Client: The target is the DUF370 domain-containing protein from Mitsuokella: MFLHLGSGVSVRTKDVIAIHDYTLFAAGDGIDYFGRLKEKKKIVDVTGGEDEPKSLVLTADLAYLSILSATTLANRTRLAWDKG

The starting minibinder is: HRLRVRIKVGGKENYLLFSRLNEEAFETLTEILAIAFSRGLEEIIAETDDPEFFEEAVRLAKEIAKSR

Here is the predicted structure of the unmutated complex.
């Protein structure tokens, strides 16, 4: 099953580690955490370049910036996890 | 084992969706929980078949948040 992130980009739901509201990184320890993420992973902007991101989707190797909200993306993945 | 966590901080929701409970998952969960505790955690809901993994991350995150 795939999770659509915008701009024609999708990821396998089984590869998703985290879905963050982008404001998590705006202040405090979130800034430091984002810095460490950038050291370990490639950041991929899939917002289309005109809108500020609403979410960051983390996978093992990549972190994706999406205009879709964290809630929207999380709801799309819910049933896959419920099936176990 | 799997773990799904929903966290509300500053009126905003964050989701951690682990299909594997490895060292990276533990580190990620602990880091985000520490941030949440530091900012004022409003709500946390976890669904998992390994509650001890989650509880240990919560305990460590509280320690980290106190130290910051």
């Amino acid at each position: 099953m795939f999770l659509h992130l915008g701009s024609g980009v999708s990821v396998r739901t089984k590869d998703v580690i985290a879905i963050h509201d982008y404001t998590l990184f705006a202040a405090g320890d979130g800034i430091d955490y984002f810095g460490r993420l950038k050291e370990k992973k490639k950041i991929v902007d899939v917002t289309g370049g005109e809108d500020e991101p609403k979410s960051l989707v983390l996978t093992a190797d990549l972190a994706y910036l999406s205009i879709l909200s964290a809630t929207t993306l999380a709801n799309r993945t819910r049933l896959a996890w419920d099936k176990g | 084992h799997r773990l799904r966590v929903r966290i509300k901080v500053g009126g905003k929701e964050n989701y951690l969706l682990f299909s594997r409970l490895n060292e990276e998952a533990f580190e990620t969960l602990t880091e985000i929980l520490a941030i949440a505790f530091s900012r004022g955690l409003e709500e946390i809901i976890a669904e998992t078949d390994d509650p001890e993994f989650f509880e240990e991350a919560v305990r460590l995150a509280k320690e980290i948040a106190k130290s910051r």

Consultant: All structures and binding effects here are computed predictions, not experimental findings.

Client: What is the expected outcome of changing binder arginine 39 to threonine?

Consultant: Likely comparable to the start, which remains our reference, the best design so far. From the binder's first helix, Arg39 hydrogen-bonds to the target backbone at Thr23, Leu24 and Ala27. Threonine makes no lasting contact, so those bonds seem dispensable.

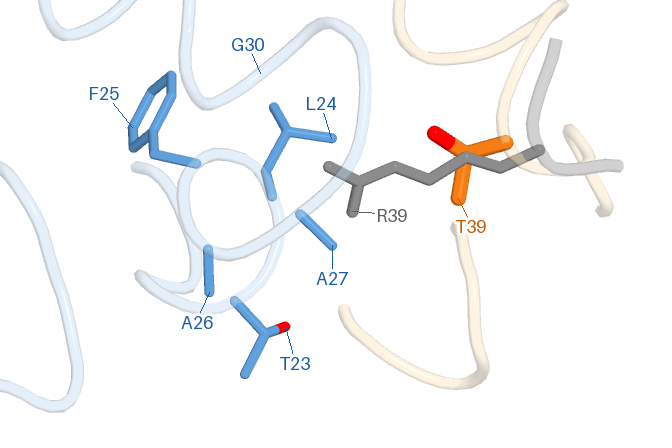
Arginine 39 (gray) to threonine (orange), with target Thr23, Leu24 and Ala27 (blue). Here and below, any dashes link polar atoms that lie close in one sampled model; only those that persist from model to model count as bonds in the text.

Client: Does swapping serine 38 to methionine hurt or help?

Consultant: Neither, by prediction, so the reference stands. On the same helix, methionine rests against target Asp29, which serine only grazes, but a greasy side chain probably offers a carboxylate little.

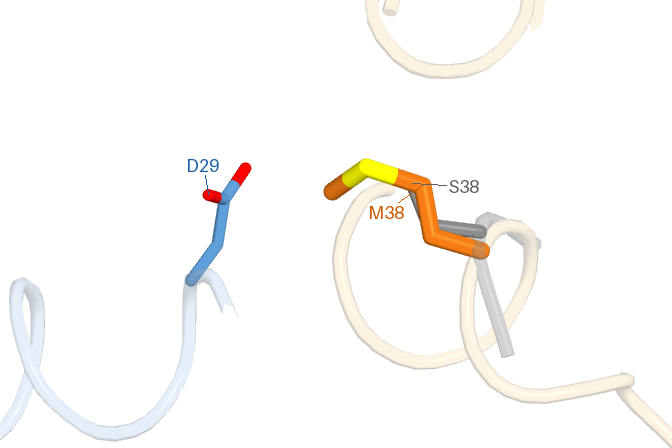
Serine 38 to methionine, beside target Asp29.

Client: Could arginine 2 to proline give a tighter hold?

Consultant: No, the modelled hold stays similar, and we keep arginine. This loop position loses its contact with target Trp81 at no apparent cost.

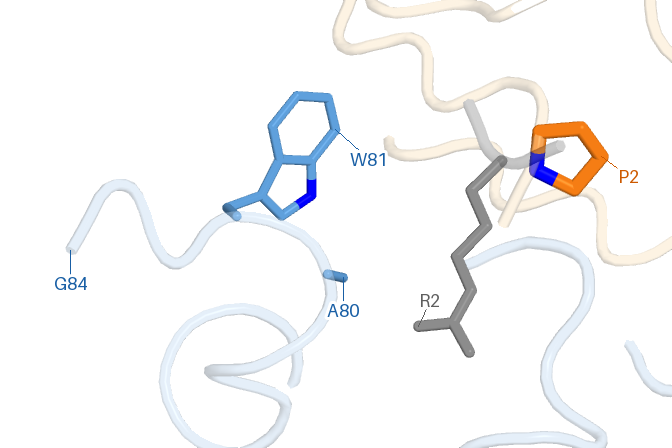
Arginine 2 to proline, near target Trp81.

Client: What should I expect from arginine 39 to glutamine?

Consultant: Likely improved binding, making this the reference. Glutamine keeps the hydrogen bonds to the target backbone at Leu24 and Ala27, while binder Ile32 and Ile35 gain contacts. Its shorter reach may seat the helix better while preserving bonds that threonine loses.

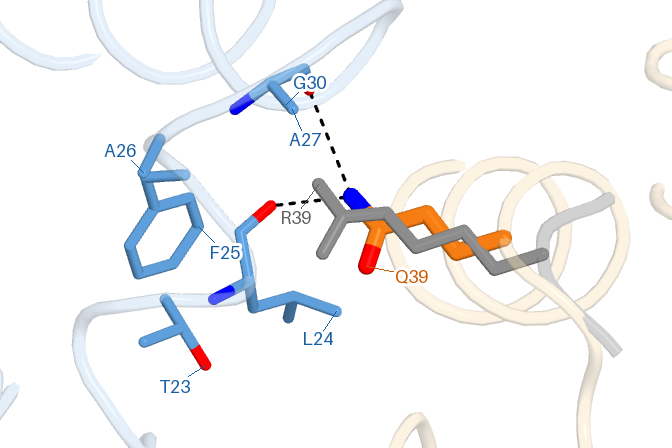
Arginine 39 to glutamine, with target Leu24 and Ala27.

Client: Do isoleucine 32 to tryptophan and isoleucine 35 to leucine hurt or help?

Consultant: They hurt predicted binding and are dropped. Leu35 keeps the same partners, while Trp32 hydrogen-bonds to target His20 but loses target Leu24 and Tyr33. The bulky ring may fit poorly beneath the helix, though neither swap is isolated.

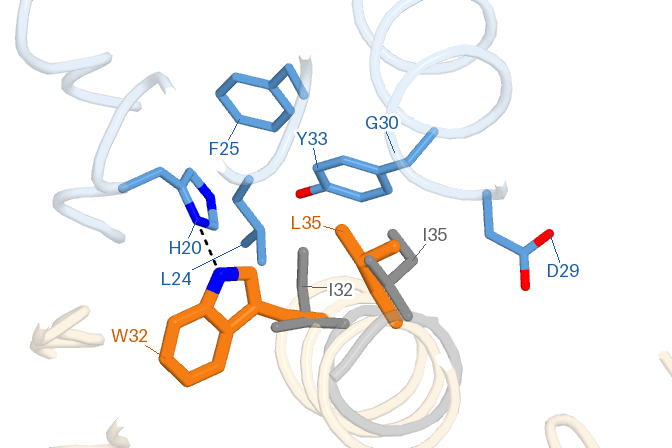
Isoleucine 32 to tryptophan and isoleucine 35 to leucine, with target His20 and Tyr33.

Client: Could lysine 8 to arginine with leucine 17 to phenylalanine tighten the hold?

Consultant: Yes, a tighter hold is predicted, and both enter the reference. Position 17, on the binder's second strand, keeps its backbone pairing with target Ile17, and the ring adds hydrophobic contact with target Val16 and Ile19. That is the likelier cause, since neither residue at position 8 engages the target.

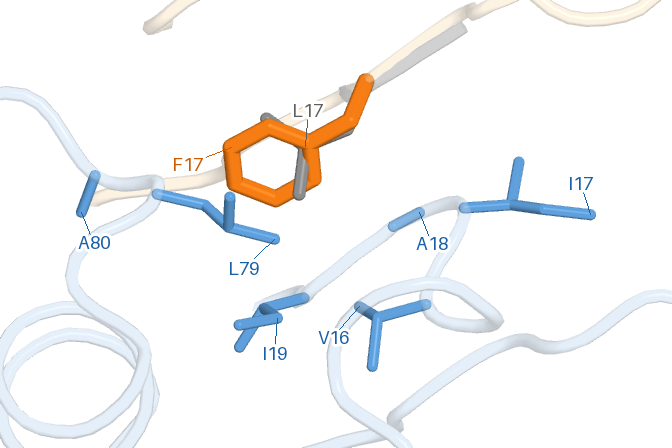
Leucine 17 to phenylalanine, among target Val16, Ile19 and Leu79.

Client: What is the outlook for lysine 12 to glutamine, phenylalanine 17 to tyrosine and glutamate 47 to leucine?

Consultant: Likely comparable to the reference, so none stays. The binder shifts, and Tyr17 hydrogen-bonds to target Thr71. Strand positions 12 and 47 lose target Asp21 and Trp81 respectively, so gains and losses may cancel.

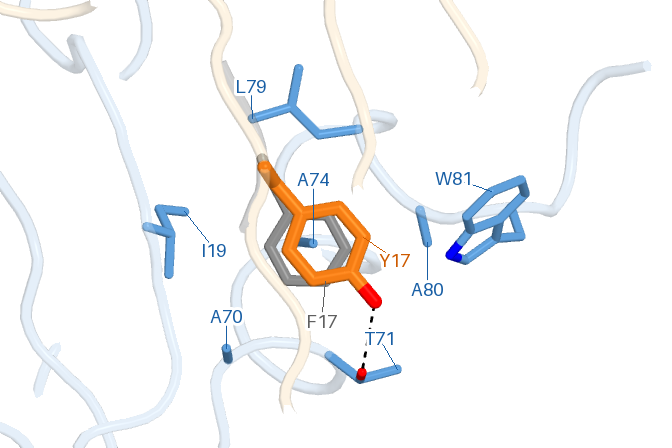
Phenylalanine 17 to tyrosine near target Ile19 and Thr71, with the old binder overlaid on the new pose.

Client: Do threonine 28 to phenylalanine and isoleucine 45 to valine help or hurt?

Consultant: Neither, as modelled, and the reference holds. Helix residue Thr28 only brushes target Tyr33, whereas phenylalanine reaches target Ile17, Ala18 and Leu58. Position 45, on the third strand, still meets target Trp81. Extra contact need not bring a benefit.

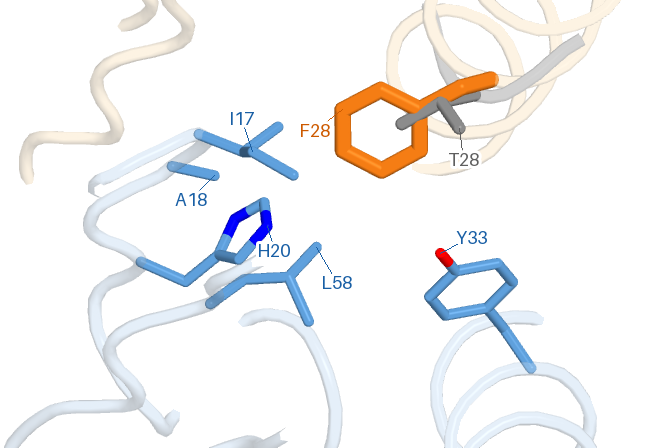
Threonine 28 to phenylalanine, facing target Ile17, Ala18 and Leu58.

Client: Could phenylalanine 17 to tyrosine alone strengthen the hold?

Consultant: No, the expected hold is similar, so phenylalanine stays. Tyrosine again bonds to target Thr71, and its backbone pairs with target Ile19 instead of Ile17. The strand slides into an apparently equivalent alignment.

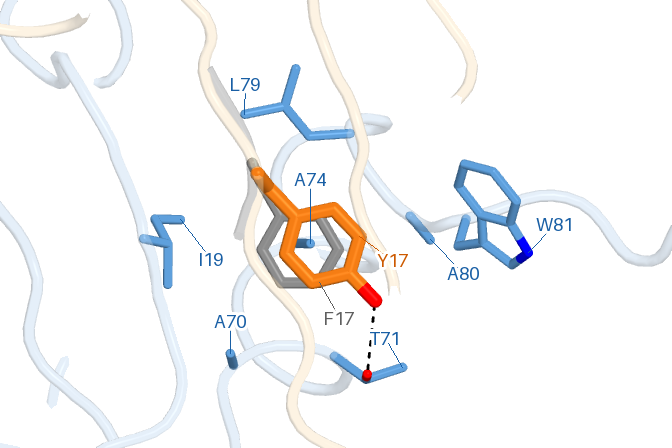
Phenylalanine 17 to tyrosine near target Thr71 and Ala74, with the old binder overlaid on the new pose.

Client: What is expected of a round with histidine 1 to glutamine, arginine 6 to aspartate and isoleucine 32 to arginine?

Consultant: Likely severely impaired binding, so all are discarded. The binder moves, and positions 1 and 6 lose target Leu79 and Trp81. Ile32 nestles among target His20, Leu24 and Tyr33, but arginine merely skims His20. Charge probably suits that patch badly, though the blame may be shared.

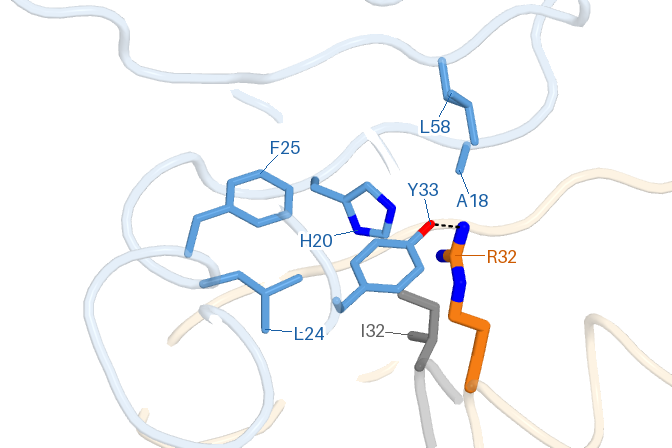
Isoleucine 32 to arginine, with target His20, Leu24 and Tyr33.

Client: Does arginine 4 to glutamate hurt or help?

Consultant: It hurts in the prediction and is not kept. This first-strand residue gains a salt bridge to target Arg78 but gives up target Trp81 and a hydrogen bond to the target's Leu79 backbone. The charge pair apparently cannot repay the losses.

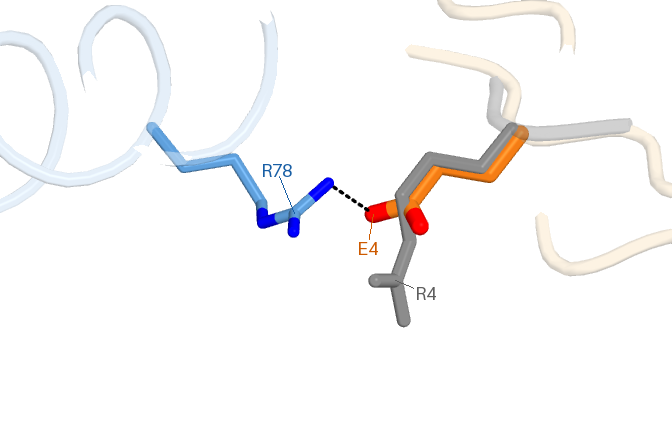
Arginine 4 to glutamate beside target Arg78, with the old binder overlaid on the new pose.

Client: Could lysine 12 to tyrosine, leucine 16 to isoleucine and glutamate 31 to isoleucine tighten the hold?

Consultant: No, the computed hold is looser, and the reference stands. The binder repositions, with position 12 losing target Asp21 and position 16 trading target Ala18 for His20. Helix position 31 forfeits its salt bridge to target Arg36. Any of these could contribute.

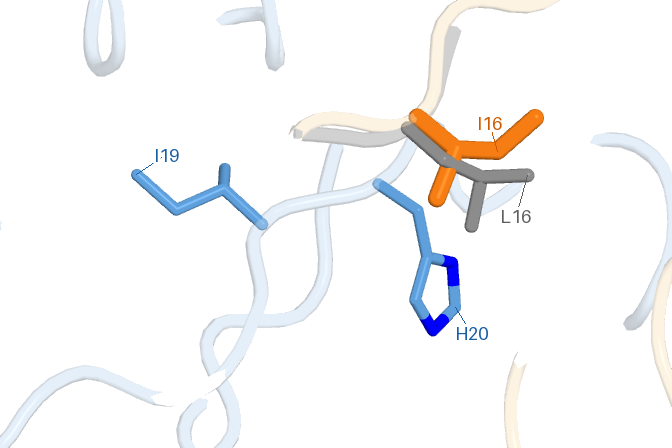
Leucine 16 to isoleucine near target His20, with the old binder overlaid on the new pose.

Client: What outcome is expected for arginine 4 to methionine, asparagine 22 to serine and isoleucine 45 to valine?

Consultant: Likely improved, and all three join the reference. Met4 keeps target Trp81 and adds target Arg78, perhaps because an uncharged chain can lie along both without repulsion. Val45 loses target Trp81, and loop position 22 stays off the interface. No single swap can take the credit.

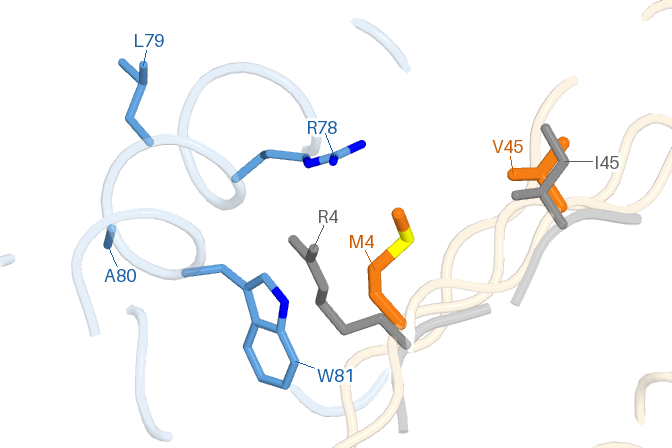
Arginine 4 to methionine and isoleucine 45 to valine, with target Arg78 and Trp81.

Client: Does lysine 12 to glycine help or hurt?

Consultant: It helps predicted binding and updates the reference. Lysine leans on target Asp21, which glycine hardly reaches, while binder Tyr15 gains target Ala70 and Thr71. Glycine's flexibility may let the strand settle, but its own contacts don't explain the gain.

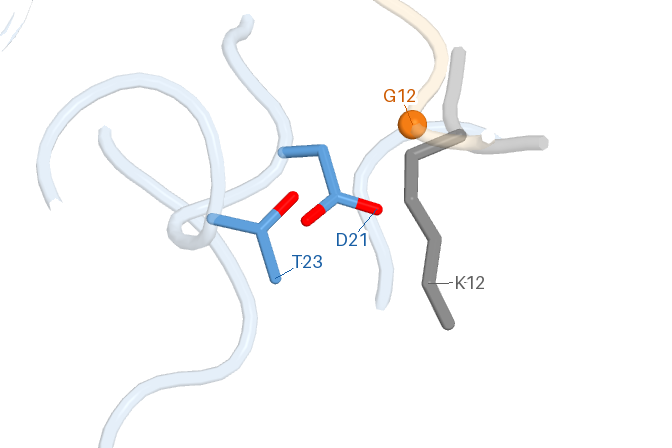
Lysine 12 to glycine, near target Asp21 and Thr23.

Client: Could glutamate 13 to leucine, asparagine 14 to aspartate and isoleucine 35 to alanine give a firmer hold?

Consultant: No, a far looser hold is predicted, so none survives. Position 13 loses backbone pairing with target Asp21, and Asp14 brings negative charge near that same acid. Ala35 no longer reaches target Tyr33. This round cannot separate those possible costs.

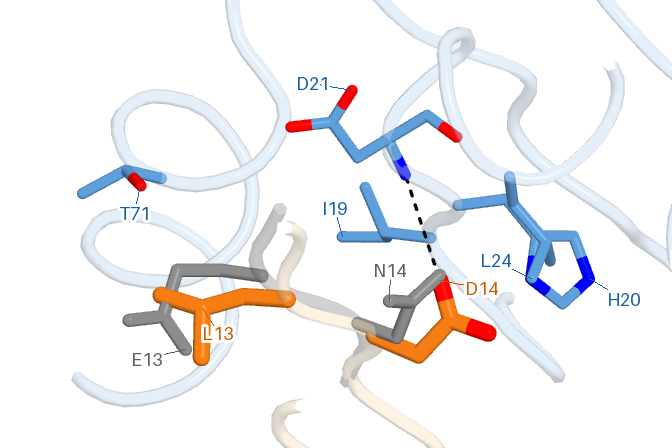
Glutamate 13 to leucine and asparagine 14 to aspartate, with target His20 and Asp21.

Client: How should leucine 3 to methionine with tyrosine 15 to leucine fare?

Consultant: Likely much worse than the reference, so both are dropped. Position 3 only grazes target Trp81 either way. Leu15 loses tyrosine's contacts with target Ala70, Thr71 and Ala74, and its backbone pairing slips from target Ile19 to Asp21. The missing ring is the main suspect.

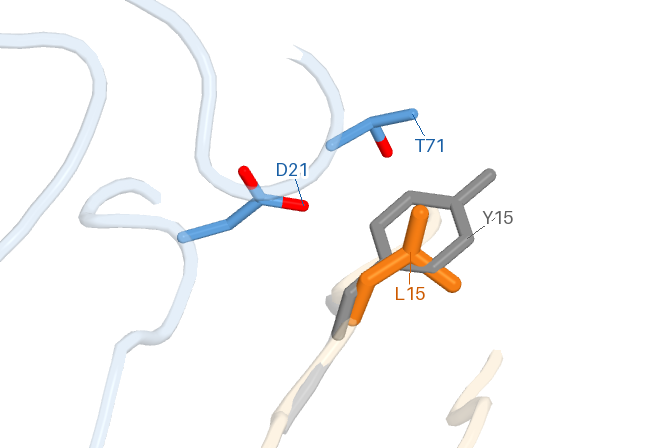
Tyrosine 15 to leucine near target Asp21 and Thr71, with the old binder overlaid on the new pose.

Client: Does isoleucine 35 to glutamine hurt or help?

Consultant: It is predicted to hurt badly, so isoleucine stays. Glutamine leaves target Asp29 and Tyr33 for Phe25, and the binder shifts. A polar amide probably cannot replace isoleucine's hydrophobic fit against the tyrosine ring.

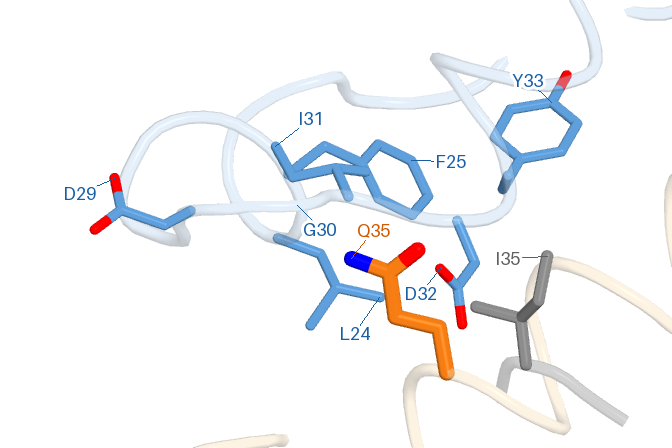
Isoleucine 35 to glutamine, with target Phe25, Asp29 and Tyr33.

Client: Could glutamate 13 to histidine, leucine 16 to valine and serine 19 to methionine tighten the hold?

Consultant: No, the modelled hold is much looser, and none is kept. Val16 leaves target Ala18 and takes over position 13's backbone pairing with target Asp21. Loop position 19 moves from target Trp81 to Ala18. The displaced strand may explain the loss, though which swap drives it is unclear.

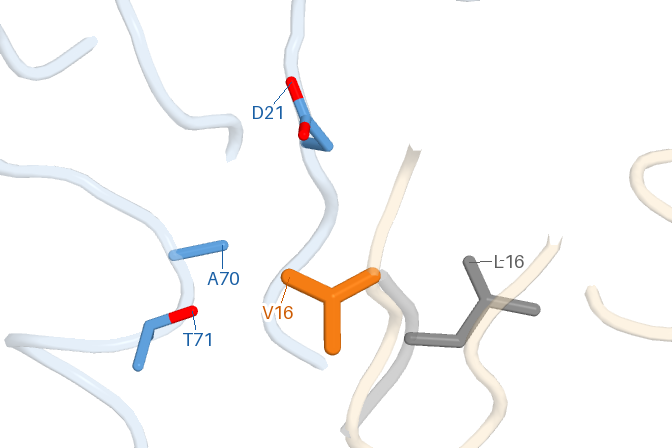
Leucine 16 to valine near target Asp21, with the old binder overlaid on the new pose.

Client: Which design comes out best?

Consultant: The reference from the glycine round, predicted to bind far better than the start. It carries the new residues Met4, Arg8, Gly12, Phe17, Ser22, Gln39 and Val45: HRLMVRIRVGGGENYLFFSRLSEEAFETLTEILAIAFSQGLEEIVAETDDPEFFEEAVRLAKEIAKSR

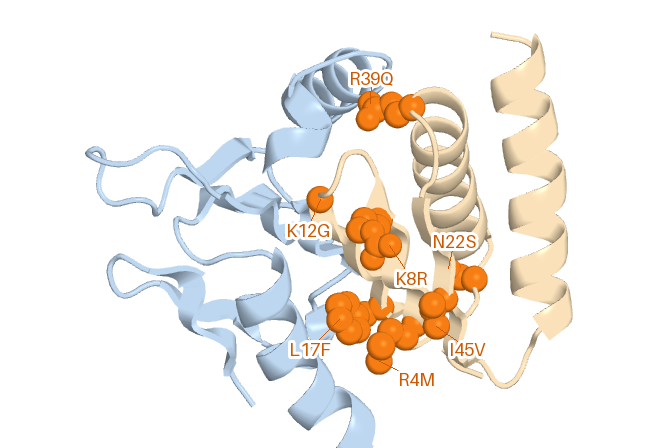
The final complex, with the target pale blue, the binder pale orange and changed side chains as orange spheres.

Client: So what does this target want?

Consultant: The predictions favor a binder strand whose positions 13, 15 and 17 pair with the target backbone at Asp21, Ile19 and Ile17. Aromatic rings suit binder positions 15 and 17, and glycine suits 12. On the binder helix, they favor isoleucines at 32 and 35 against target Tyr33, glutamate at 31 opposite target Arg36, and glutamine at 39 bonding to the target backbone. Methionine at 4 appears to suit target Arg78 and Trp81.

They argue against glutamine at binder position 35 and glutamate at 4. Less certainly, since those swaps come in groups, they discourage bulk or charge at 32, shrinking 35 and removing the ring at 15.